The starting design was an 83-residue minibinder that lay with its helices 1 and 3 against a helical face of the target, an Immunity protein 30 domain-containing protein from Clostridia. All structures and outcomes described here were computed, and none was measured.

Target (possibly one domain of the protein): MQLESVIVFLKGVMDMEKYFEKMKEYLNMETEIPYEEFETYFKDVIEFLSKDYLNLAQEETIKGRFILTILMSNSEDRAKRFKNMAKKYKKIYDKSHLWAEALTLRLLKMGMTKDQIIQAEQELNDSI

Starting design: SELRRLVAFILRLFGGRDEEEEEGEEEVRYLEQLLENSPEALDFLLKITDKYLDYSDDGDEEALKEMKKIFRDFIKKYARKKR

Predicted starting complex, target first:
Amino acid sequence: MQLESVIVFLKGVMDMEKYFEKMKEYLNMETEIPYEEFETYFKDVIEFLSKDYLNLAQEETIKGRFILTILMSNSEDRAKRFKNMAKKYKKIYDKSHLWAEALTLRLLKMGMTKDQIIQAEQELNDSI
Amino acid sequence: SELRRLVAFILRLFGGRDEEEEEGEEEVRYLEQLLENSPEALDFLLKITDKYLDYSDDGDEEALKEMKKIFRDFIKKYARKKR
Repeated sequence: MQLESVIVFLKGVMDMEKYFEKMKEYLNMETEIPYEEFETYFKDVIEFLSKDYLNLAQEETIKGRFILTILMSNSEDRAKRFKNMAKKYKKIYDKSHLWAEALTLRLLKMGMTKDQIIQAEQELNDSI
Repeated sequence: SELRRLVAFILRLFGGRDEEEEEGEEEVRYLEQLLENSPEALDFLLKITDKYLDYSDDGDEEALKEMKKIFRDFIKKYARKKR
């Protein structure tokens, strides 16, 4: 394994863990973050995935998919509550959905079943 | 299949399909077969679809038309390689 490949792999693990810990922090807050912070977090996650999703291990891919499903449900809920922002939240929903489907496909190619993916998501949700 | 679901989702985003499902079904199946054999093509399609979603919210009809053309040229290019 070349040094560059090891560095890319380790950065992927570190970056995904950072986004996962931040998502847990957000989910444990008594108040929700404003749109600008929500959008910034979303954009950072998508940019990371677009560059690195092919290099993520199974555990990191599960975490990424979990983050995206939370972004989907939260943006859908926000679109209903904040009609003047609904278009912006729909875009976040649609892009999160695209990448969640892509990561689901990768998990299946790594050998997971749909039931195992659902179970892994439940275990992550329970750990929060 | 999950790949077929992803392909159908992408086609709905680009096409806004008014066409018969039989044509759409053949198109989905063909693209699925292509993408199953080419991780690079799938990666390209994901990235241009992500970009397309950026422009669709802004109402930039010129950019959207260009992205739709790029998508259709991509499909045609790979369809011609079919044998």

At the centre, binder Leu46 nestled among target Tyr53, Leu98, Trp99 and Ala102. Helix 1 ran past target His97, Leu98, Glu101 and Leu105, while binder Asp50, Asp54 and Asp57 on helix 3 formed salt bridges with target Lys95 or Lys91. Each mutant was built on and compared with the current lead, initially this design. Below, residues belong to the binder unless labelled as the target's.

## Mutant 1

The p.Leu46Arg/p.Leu53Ser variant was predicted to bind far worse. Leu46 had filled the central hydrophobic patch, and Leu53 had rested against target Asp94 and Lys95. The mutant could not be placed reliably on the target, so its contacts were unknown. Burying a charge and shrinking a second leucine could each have been costly.

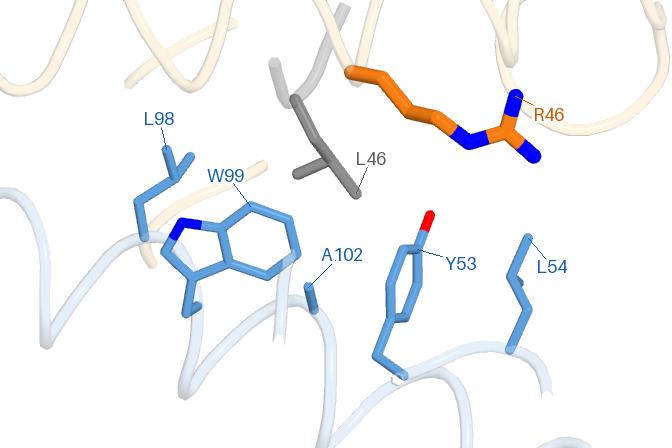
Position 46 in p.Leu46Arg, laid onto the earlier pose, with the old side chain gray, the new one orange, and target Tyr53, Leu54, Leu98, Trp99 and Ala102 blue. In every panel, a dashed line is a polar contact in that particular model; the text follows the consensus of the predictions, so the two can differ.

## Mutant 2

The p.Glu2Gln/p.Pro39Asp mutant looked like a wash in the prediction. Glu2 had sat near the like-charged target Glu101 and paired with target Lys114. Gln2 gave up that salt bridge but hydrogen-bonded to the side chain and backbone of target Glu101. Asp39 gained a salt bridge to target Lys109, while Asp57 lost its own to target Lys91. Gains and losses may have cancelled.

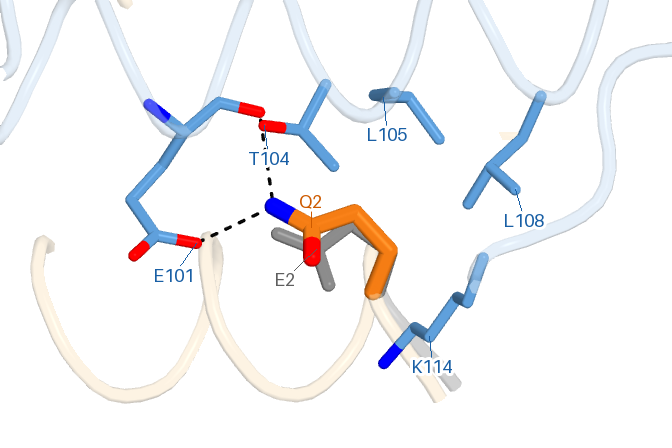
The p.Glu2Gln site with target Glu101, Thr104, Leu105, Leu108 and Lys114.

## Mutant 3

In the model, p.Phe9Arg/p.Asp54Glu strongly disfavored complex formation. Phe9 had covered target His97 and Leu98, whereas Arg9 found no steady partner, and Glu2 lost several contacts too. Glu54 kept the salt bridge to target Lys95, making the loss of a hydrophobic side chain at position 9 the likelier cause.

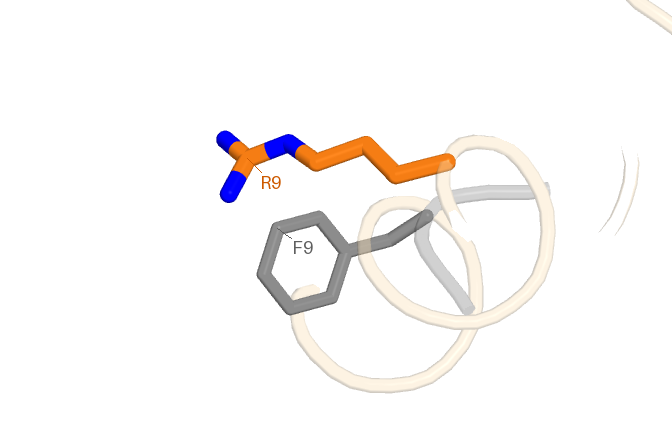
The p.Phe9Arg site, with the old binder laid onto the new pose and no target residue close enough to draw.

## Mutant 4

With p.Leu3Phe/p.Leu46Met, the binder was expected to bind far less tightly. Phe3 still met target Leu105, and Met46 retained target Leu98, Trp99 and Ala102 but lost target Tyr53. These modest changes did not fully explain so large a drop, though the central patch may have been sensitive to side-chain shape.

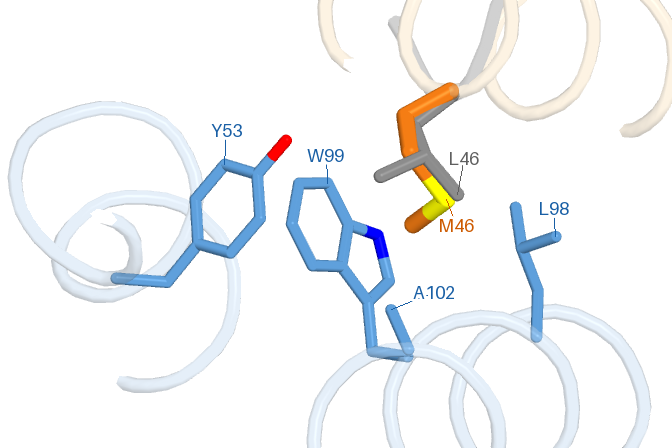
The p.Leu46Met site with target Tyr53, Leu98, Trp99 and Ala102.

## Mutant 5

The p.Thr49Met/p.Asp57Leu variant was modelled as the weaker binder. Met49 touched target Leu98 as threonine had. Leu57 lay against target Lys90 and Lys91 but could not form a salt bridge, and Asp54 picked up the pairing with target Lys91. Meanwhile Glu2 slipped off target Thr104, Leu105 and Leu108, so the cost may have arisen away from either mutation.

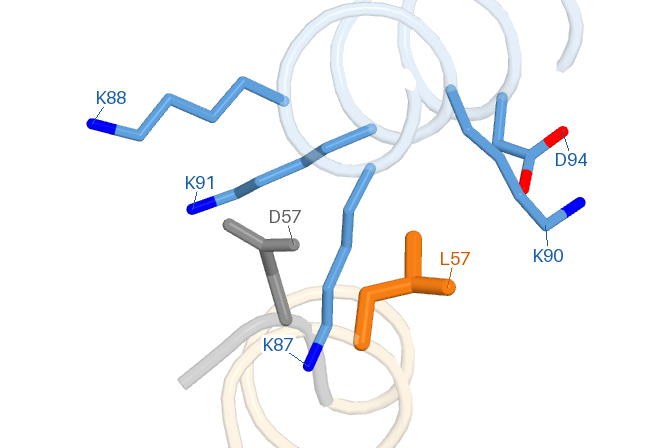
The p.Asp57Leu site with target Lys87, Lys88, Lys90, Lys91 and Asp94.

## Mutant 6

The p.Leu42Met/p.Asp43Glu mutant looked like a step backward in the prediction. Asp43 had hydrogen-bonded to target Tyr53, but the longer Glu43 only brushed that residue and its neighbours. Position 42 stayed at the fringe, grazing target Leu105 and now target Tyr53. The lost hydrogen bond could have followed from either mutation.

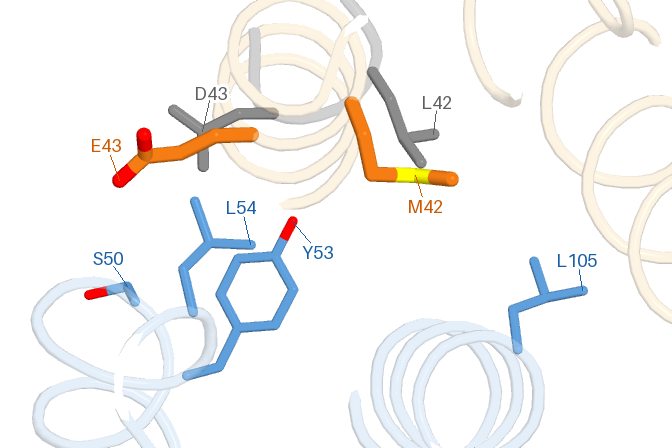
The p.Leu42Met/p.Asp43Glu sites with target Ser50, Tyr53, Leu54 and Leu105.

## Mutant 7

According to the model, p.Lys47Asn/p.Asp50Met disfavored complex formation. Asn47 lost the lysine's hydrogen bond to the backbone of target Ser50. Met50 lay against target Lys95, Leu98 and Trp99, but gave up the aspartate's salt bridge to the lysine and hydrogen bond to the tryptophan. Nonpolar contact apparently did not replace these polar links.

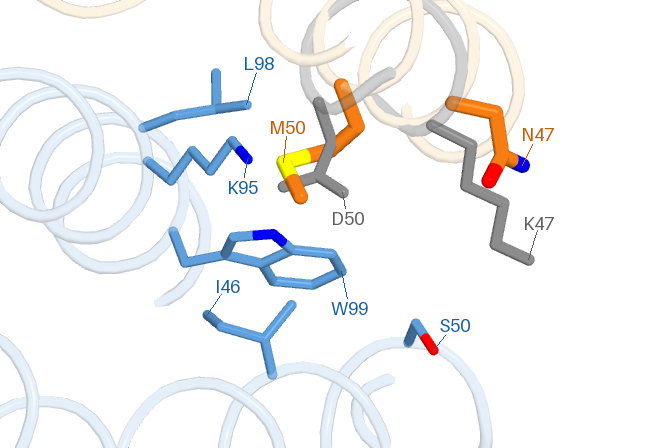
The p.Lys47Asn/p.Asp50Met sites with target Ile46, Ser50, Lys95, Leu98 and Trp99.

## Mutant 8

With p.Leu3Met/p.Asp50Glu, weaker binding was expected. Met3 kept the contact with target Leu105. Glu50 still hydrogen-bonded to target Trp99 but no longer formed a salt bridge with target Lys95, and Leu46 lost touch with the tryptophan. This suggested that position 50 needed aspartate's short reach as well as its charge.

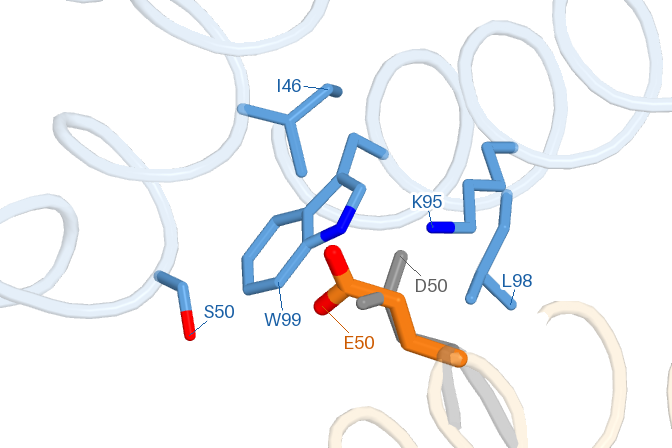
The p.Asp50Glu site with target Ile46, Ser50, Lys95, Leu98 and Trp99.

## Mutant 9

The p.Glu2Gln/p.Phe9Leu variant was predicted to bind better and became the current lead. Gln2 again replaced a like-charge clash with hydrogen bonds to target Glu101. Leu9 kept target His97 and exchanged target Leu98 for Glu101, while Leu13 took over from Ile10 against target Leu98. Gln2 had brought no net gain in mutant 2, so the smaller, still hydrophobic Leu9 may have contributed, alone or together with it.

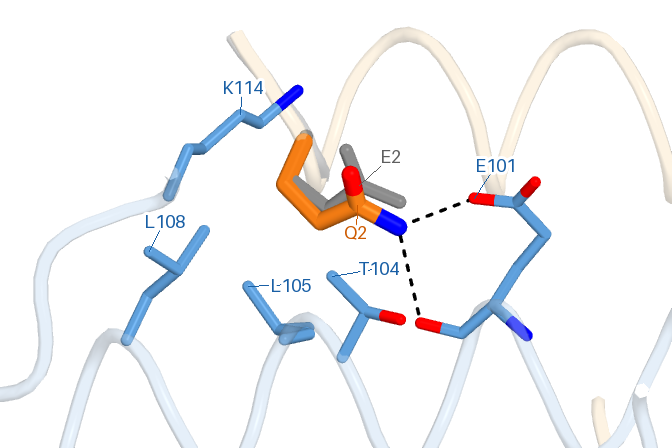
The p.Glu2Gln site with target Glu101, Thr104, Leu105, Leu108 and Lys114.

## Mutant 10

Computationally, the p.Pro39Asp/p.Glu66Lys mutant looked no different from the current lead, which was kept. Asp39 again formed a salt bridge with target Lys109, where proline had made no steady contact. Position 66, on helix 4, had no lasting target contact with either charge. A salt bridge at the rim may have added little because water competes for exposed charges.

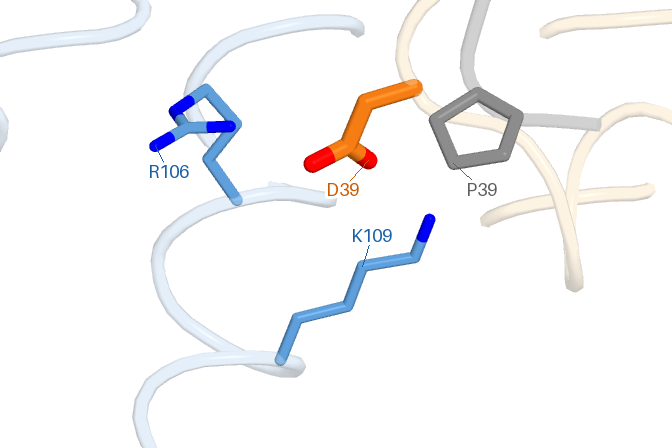
The p.Pro39Asp site with target Arg106 and Lys109.

## Mutant 11

In the prediction, p.Asp50Ile/p.Leu53Phe strongly disfavored complex formation. Ile50 touched target Leu98 and Trp99 but lost both the salt bridge to target Lys95 and the hydrogen bond to the tryptophan. Phe53 kept target Lys95 and lost target Asp94. The result fitted a need for aspartate at position 50, though the bulky ring may have shared the blame.

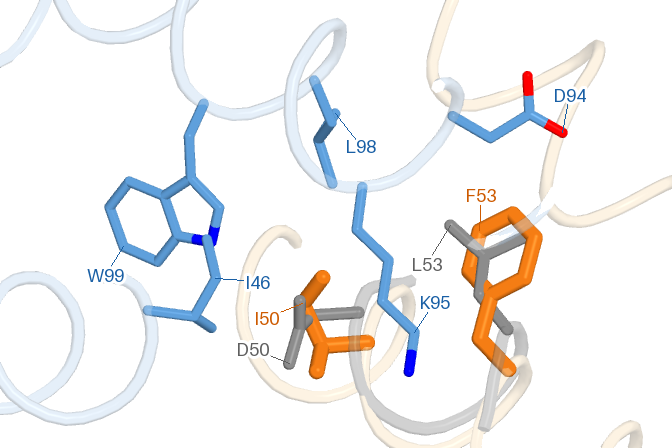
The p.Asp50Ile/p.Leu53Phe sites with target Ile46, Asp94, Lys95, Leu98 and Trp99.

## Mutant 12

With p.Leu9Lys/p.Leu13Phe, the binder was expected to hold far less tightly. Leu9 had touched target His97 and Glu101, and Leu13 target Asp94 and Leu98; neither replacement kept a steady contact. The pose shifted, taking Gln2 from target Glu101 to target Asp94 and His97. As in mutant 3, a positive charge at position 9 seemed to unseat helix 1, although Phe13 may also have done so.

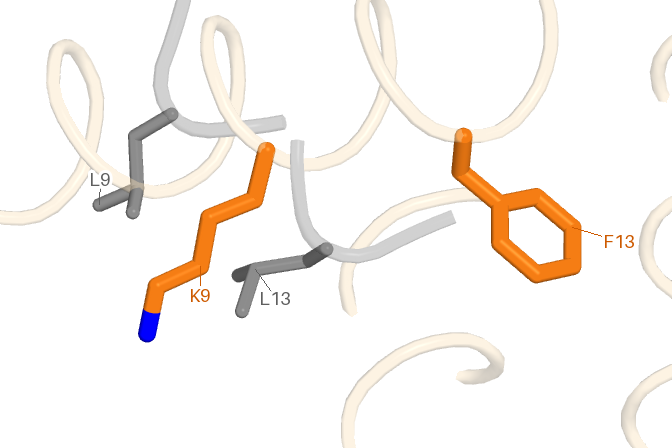
The p.Leu9Lys/p.Leu13Phe sites, with the old binder laid onto the new pose and no target residue close enough to draw.

## Mutant 13

The p.Leu6Ile/p.Asp57Ser variant was modelled as binding about the same. Ile6 stayed on target Glu101 and traded target Ala102 for Leu105, as neighbouring hydrophobic contacts reshuffled. Ser57 lost the salt bridge to target Lys91, but Asp54 gained one. That handover may have made the charge at position 57 dispensable.

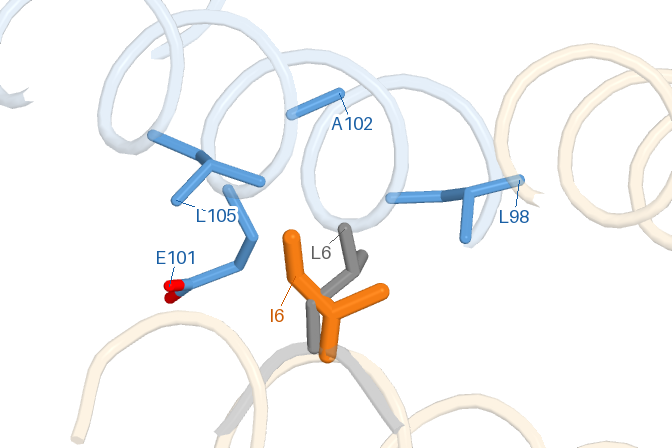
The p.Leu6Ile site with target Leu98, Glu101, Ala102 and Leu105.

## Mutant 14

The p.Leu6Ser/p.Lys47Glu mutant looked like a large step backward in the model. Ser6 lost the leucine's contacts with target Glu101 and Ala102, and Glu47 lost a marginal one with target Ser50. The binder shifted, breaking the hydrogen bonds from Gln2 to target Glu101. Since isoleucine had been tolerated, position 6 probably needed hydrophobic bulk, though the charge reversal was not tested separately.

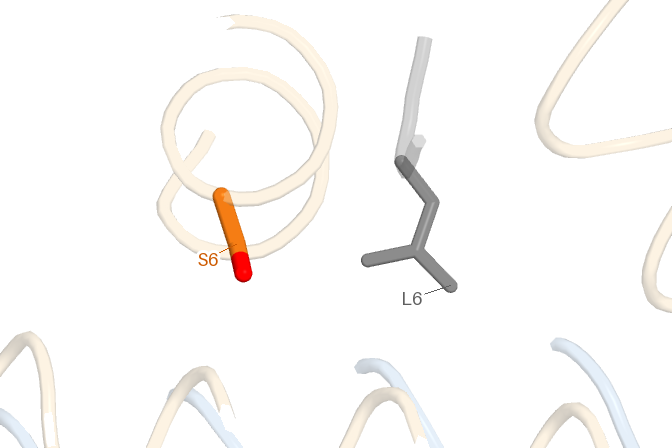
The p.Leu6Ser site, with the old binder laid onto the new pose and no target residue close enough to draw.

## Mutant 15

By the prediction, p.Arg12Glu/p.Asp54Ser left complex formation essentially unaffected. Arg12 had only grazed target His97, and Glu12 made no steady contact. Ser54 replaced the salt bridge to target Lys95 with a hydrogen bond. Asp50 still paired with that lysine, which may explain why a neutral polar residue sufficed.

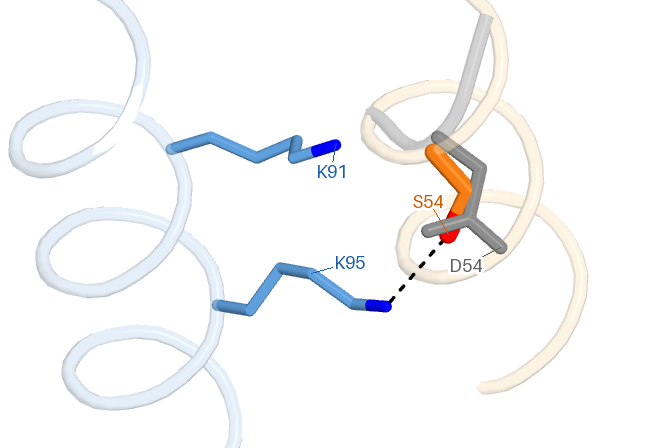
The p.Asp54Ser site with target Lys91 and Lys95.

## Mutant 16

With p.Arg12Lys/p.Leu53Pro, far weaker binding was expected. Lys12 lost only a faint contact with target His97. Pro53 left target Asp94 and Lys95, and Asp50 lost its links to target Lys95 and Trp99. Proline lacks the backbone hydrogen that a helix relies on, so it probably distorted helix 3 and displaced the nearby aspartate.

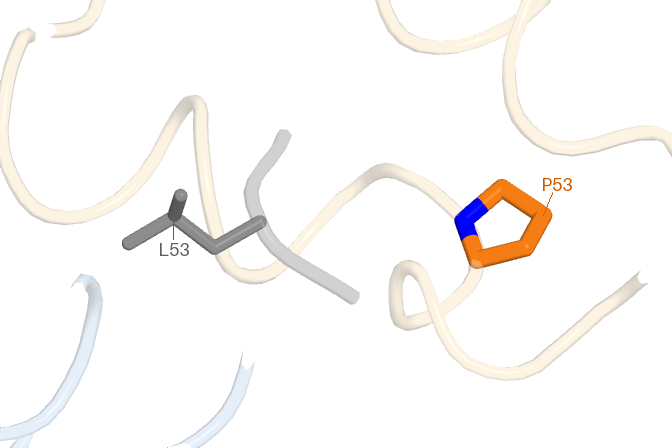
The p.Leu53Pro site, with the old binder laid onto the new pose and no target residue close enough to draw.

## Mutant 17

The p.Arg12Glu/p.Leu42Asn variant was predicted to bind far worse. Leu42 had brushed target Leu105, and Asn42 brushed target Lys109 instead. The pose moved, and Gln2 lost its hold on target Glu101 and Thr104. Glu12, again without steady contacts, had been tolerated in mutant 15, which pointed to Asn42. Despite its slight target contact, the leucine may have supported the binder's own helix packing.

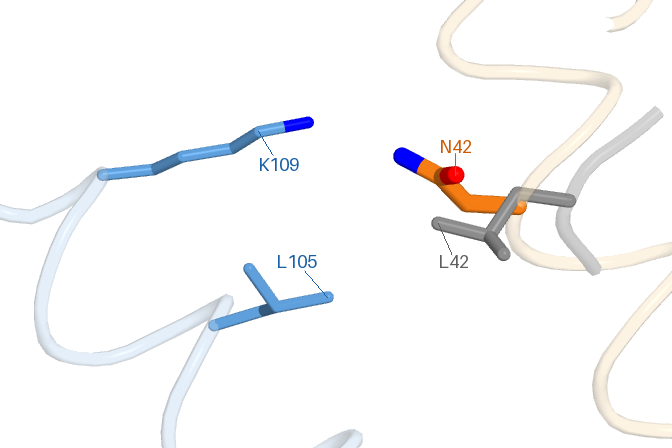
The p.Leu42Asn site with target Leu105 and Lys109.

## Mutant 18

The p.Asp43Glu/p.Lys47Gln mutant came out as a wash in the prediction. Glu43 kept the hydrogen bond to target Tyr53 and also leaned against it, while Gln47 turned a glancing contact with target Ser50 into a hydrogen bond to its backbone. Glutamate could therefore serve at position 43, hinting that Met42 had been the problem in mutant 6, although the backgrounds differed.

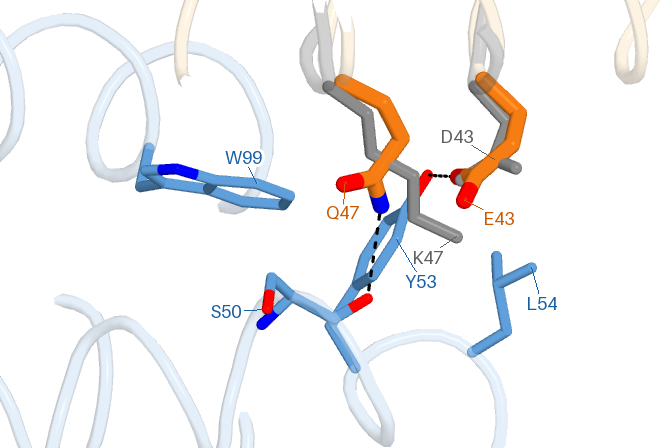
The p.Asp43Glu/p.Lys47Gln sites with target Ser50, Tyr53, Leu54 and Trp99.

## Mutant 19

In the model, p.Leu53Ile/p.Asp57Glu favored complex formation, and this mutant became the current lead. Ile53 preserved the leucine's contacts with target Asp94 and Lys95. The longer Glu57 moved its salt bridge from target Lys91 to Lys90, despite coming near the like-charged target Asp94. Asp54 and Asp58 engaged target Lys91, and Ile10 regained target Leu98. Wider pairing with the lysines plausibly helped, but neither mutation was tested alone.

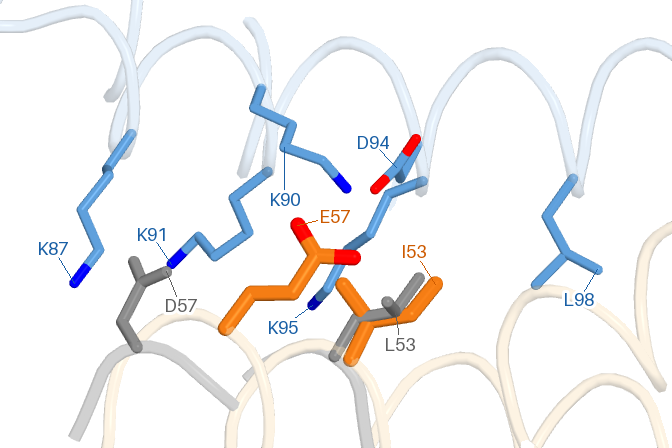
The p.Leu53Ile/p.Asp57Glu sites with target Lys87, Lys90, Lys91, Asp94, Lys95 and Leu98.

## Final design

The best design carried p.Glu2Gln/p.Phe9Leu/p.Leu53Ile/p.Asp57Glu, from mutants 9 and 19. It was predicted to bind far better than the starting design, with a confidently modelled interface.

Final sequence: SQLRRLVALILRLFGGRDEEEEEGEEEVRYLEQLLENSPEALDFLLKITDKYIDYSEDGDEEALKEMKKIFRDFIKKYARKKR

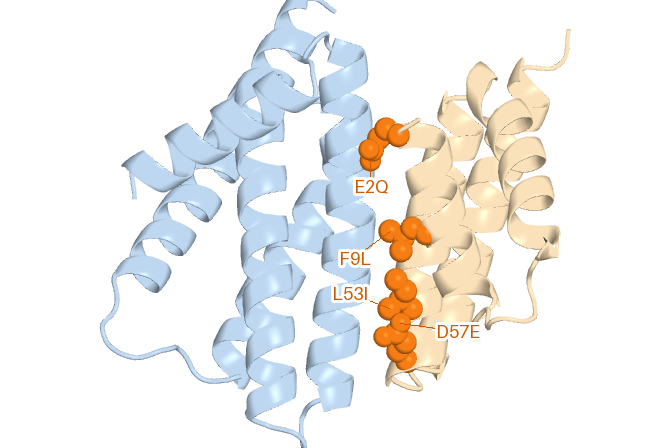
The whole final complex, with the target pale blue, the binder pale orange and the side chains that differ from the start as orange spheres.

## What the target wanted

The predictions favored a close-fitting hydrophobic centre bordered by polar links, though mutations came in pairs and single-position preferences remained inferences. Leu46 carried the centre against target Tyr53, Leu98, Trp99 and Ala102. Helix 1 did best with aliphatic residues at positions 3, 6, 9, 10 and 13, and with a neutral Gln2 hydrogen-bonding to target Glu101.

On helix 3, the predictions favored aspartate at position 50, linking target Lys95 and Trp99, leucine or isoleucine at 53, and an acidic hydrogen-bond partner for target Tyr53 at 43. Acids at 54, 57 and 58 matched target Lys90, Lys91 and Lys95, although serine was tolerated at 54 or 57. An added salt bridge at 39 and charge changes at 12 or 66 brought no predicted gain.

The changes to avoid, on these predictions, were a positive charge at position 9, a small polar residue at 6, serine, phenylalanine or proline at 53, and the replacements tried for Leu42, Leu46 and Asp50.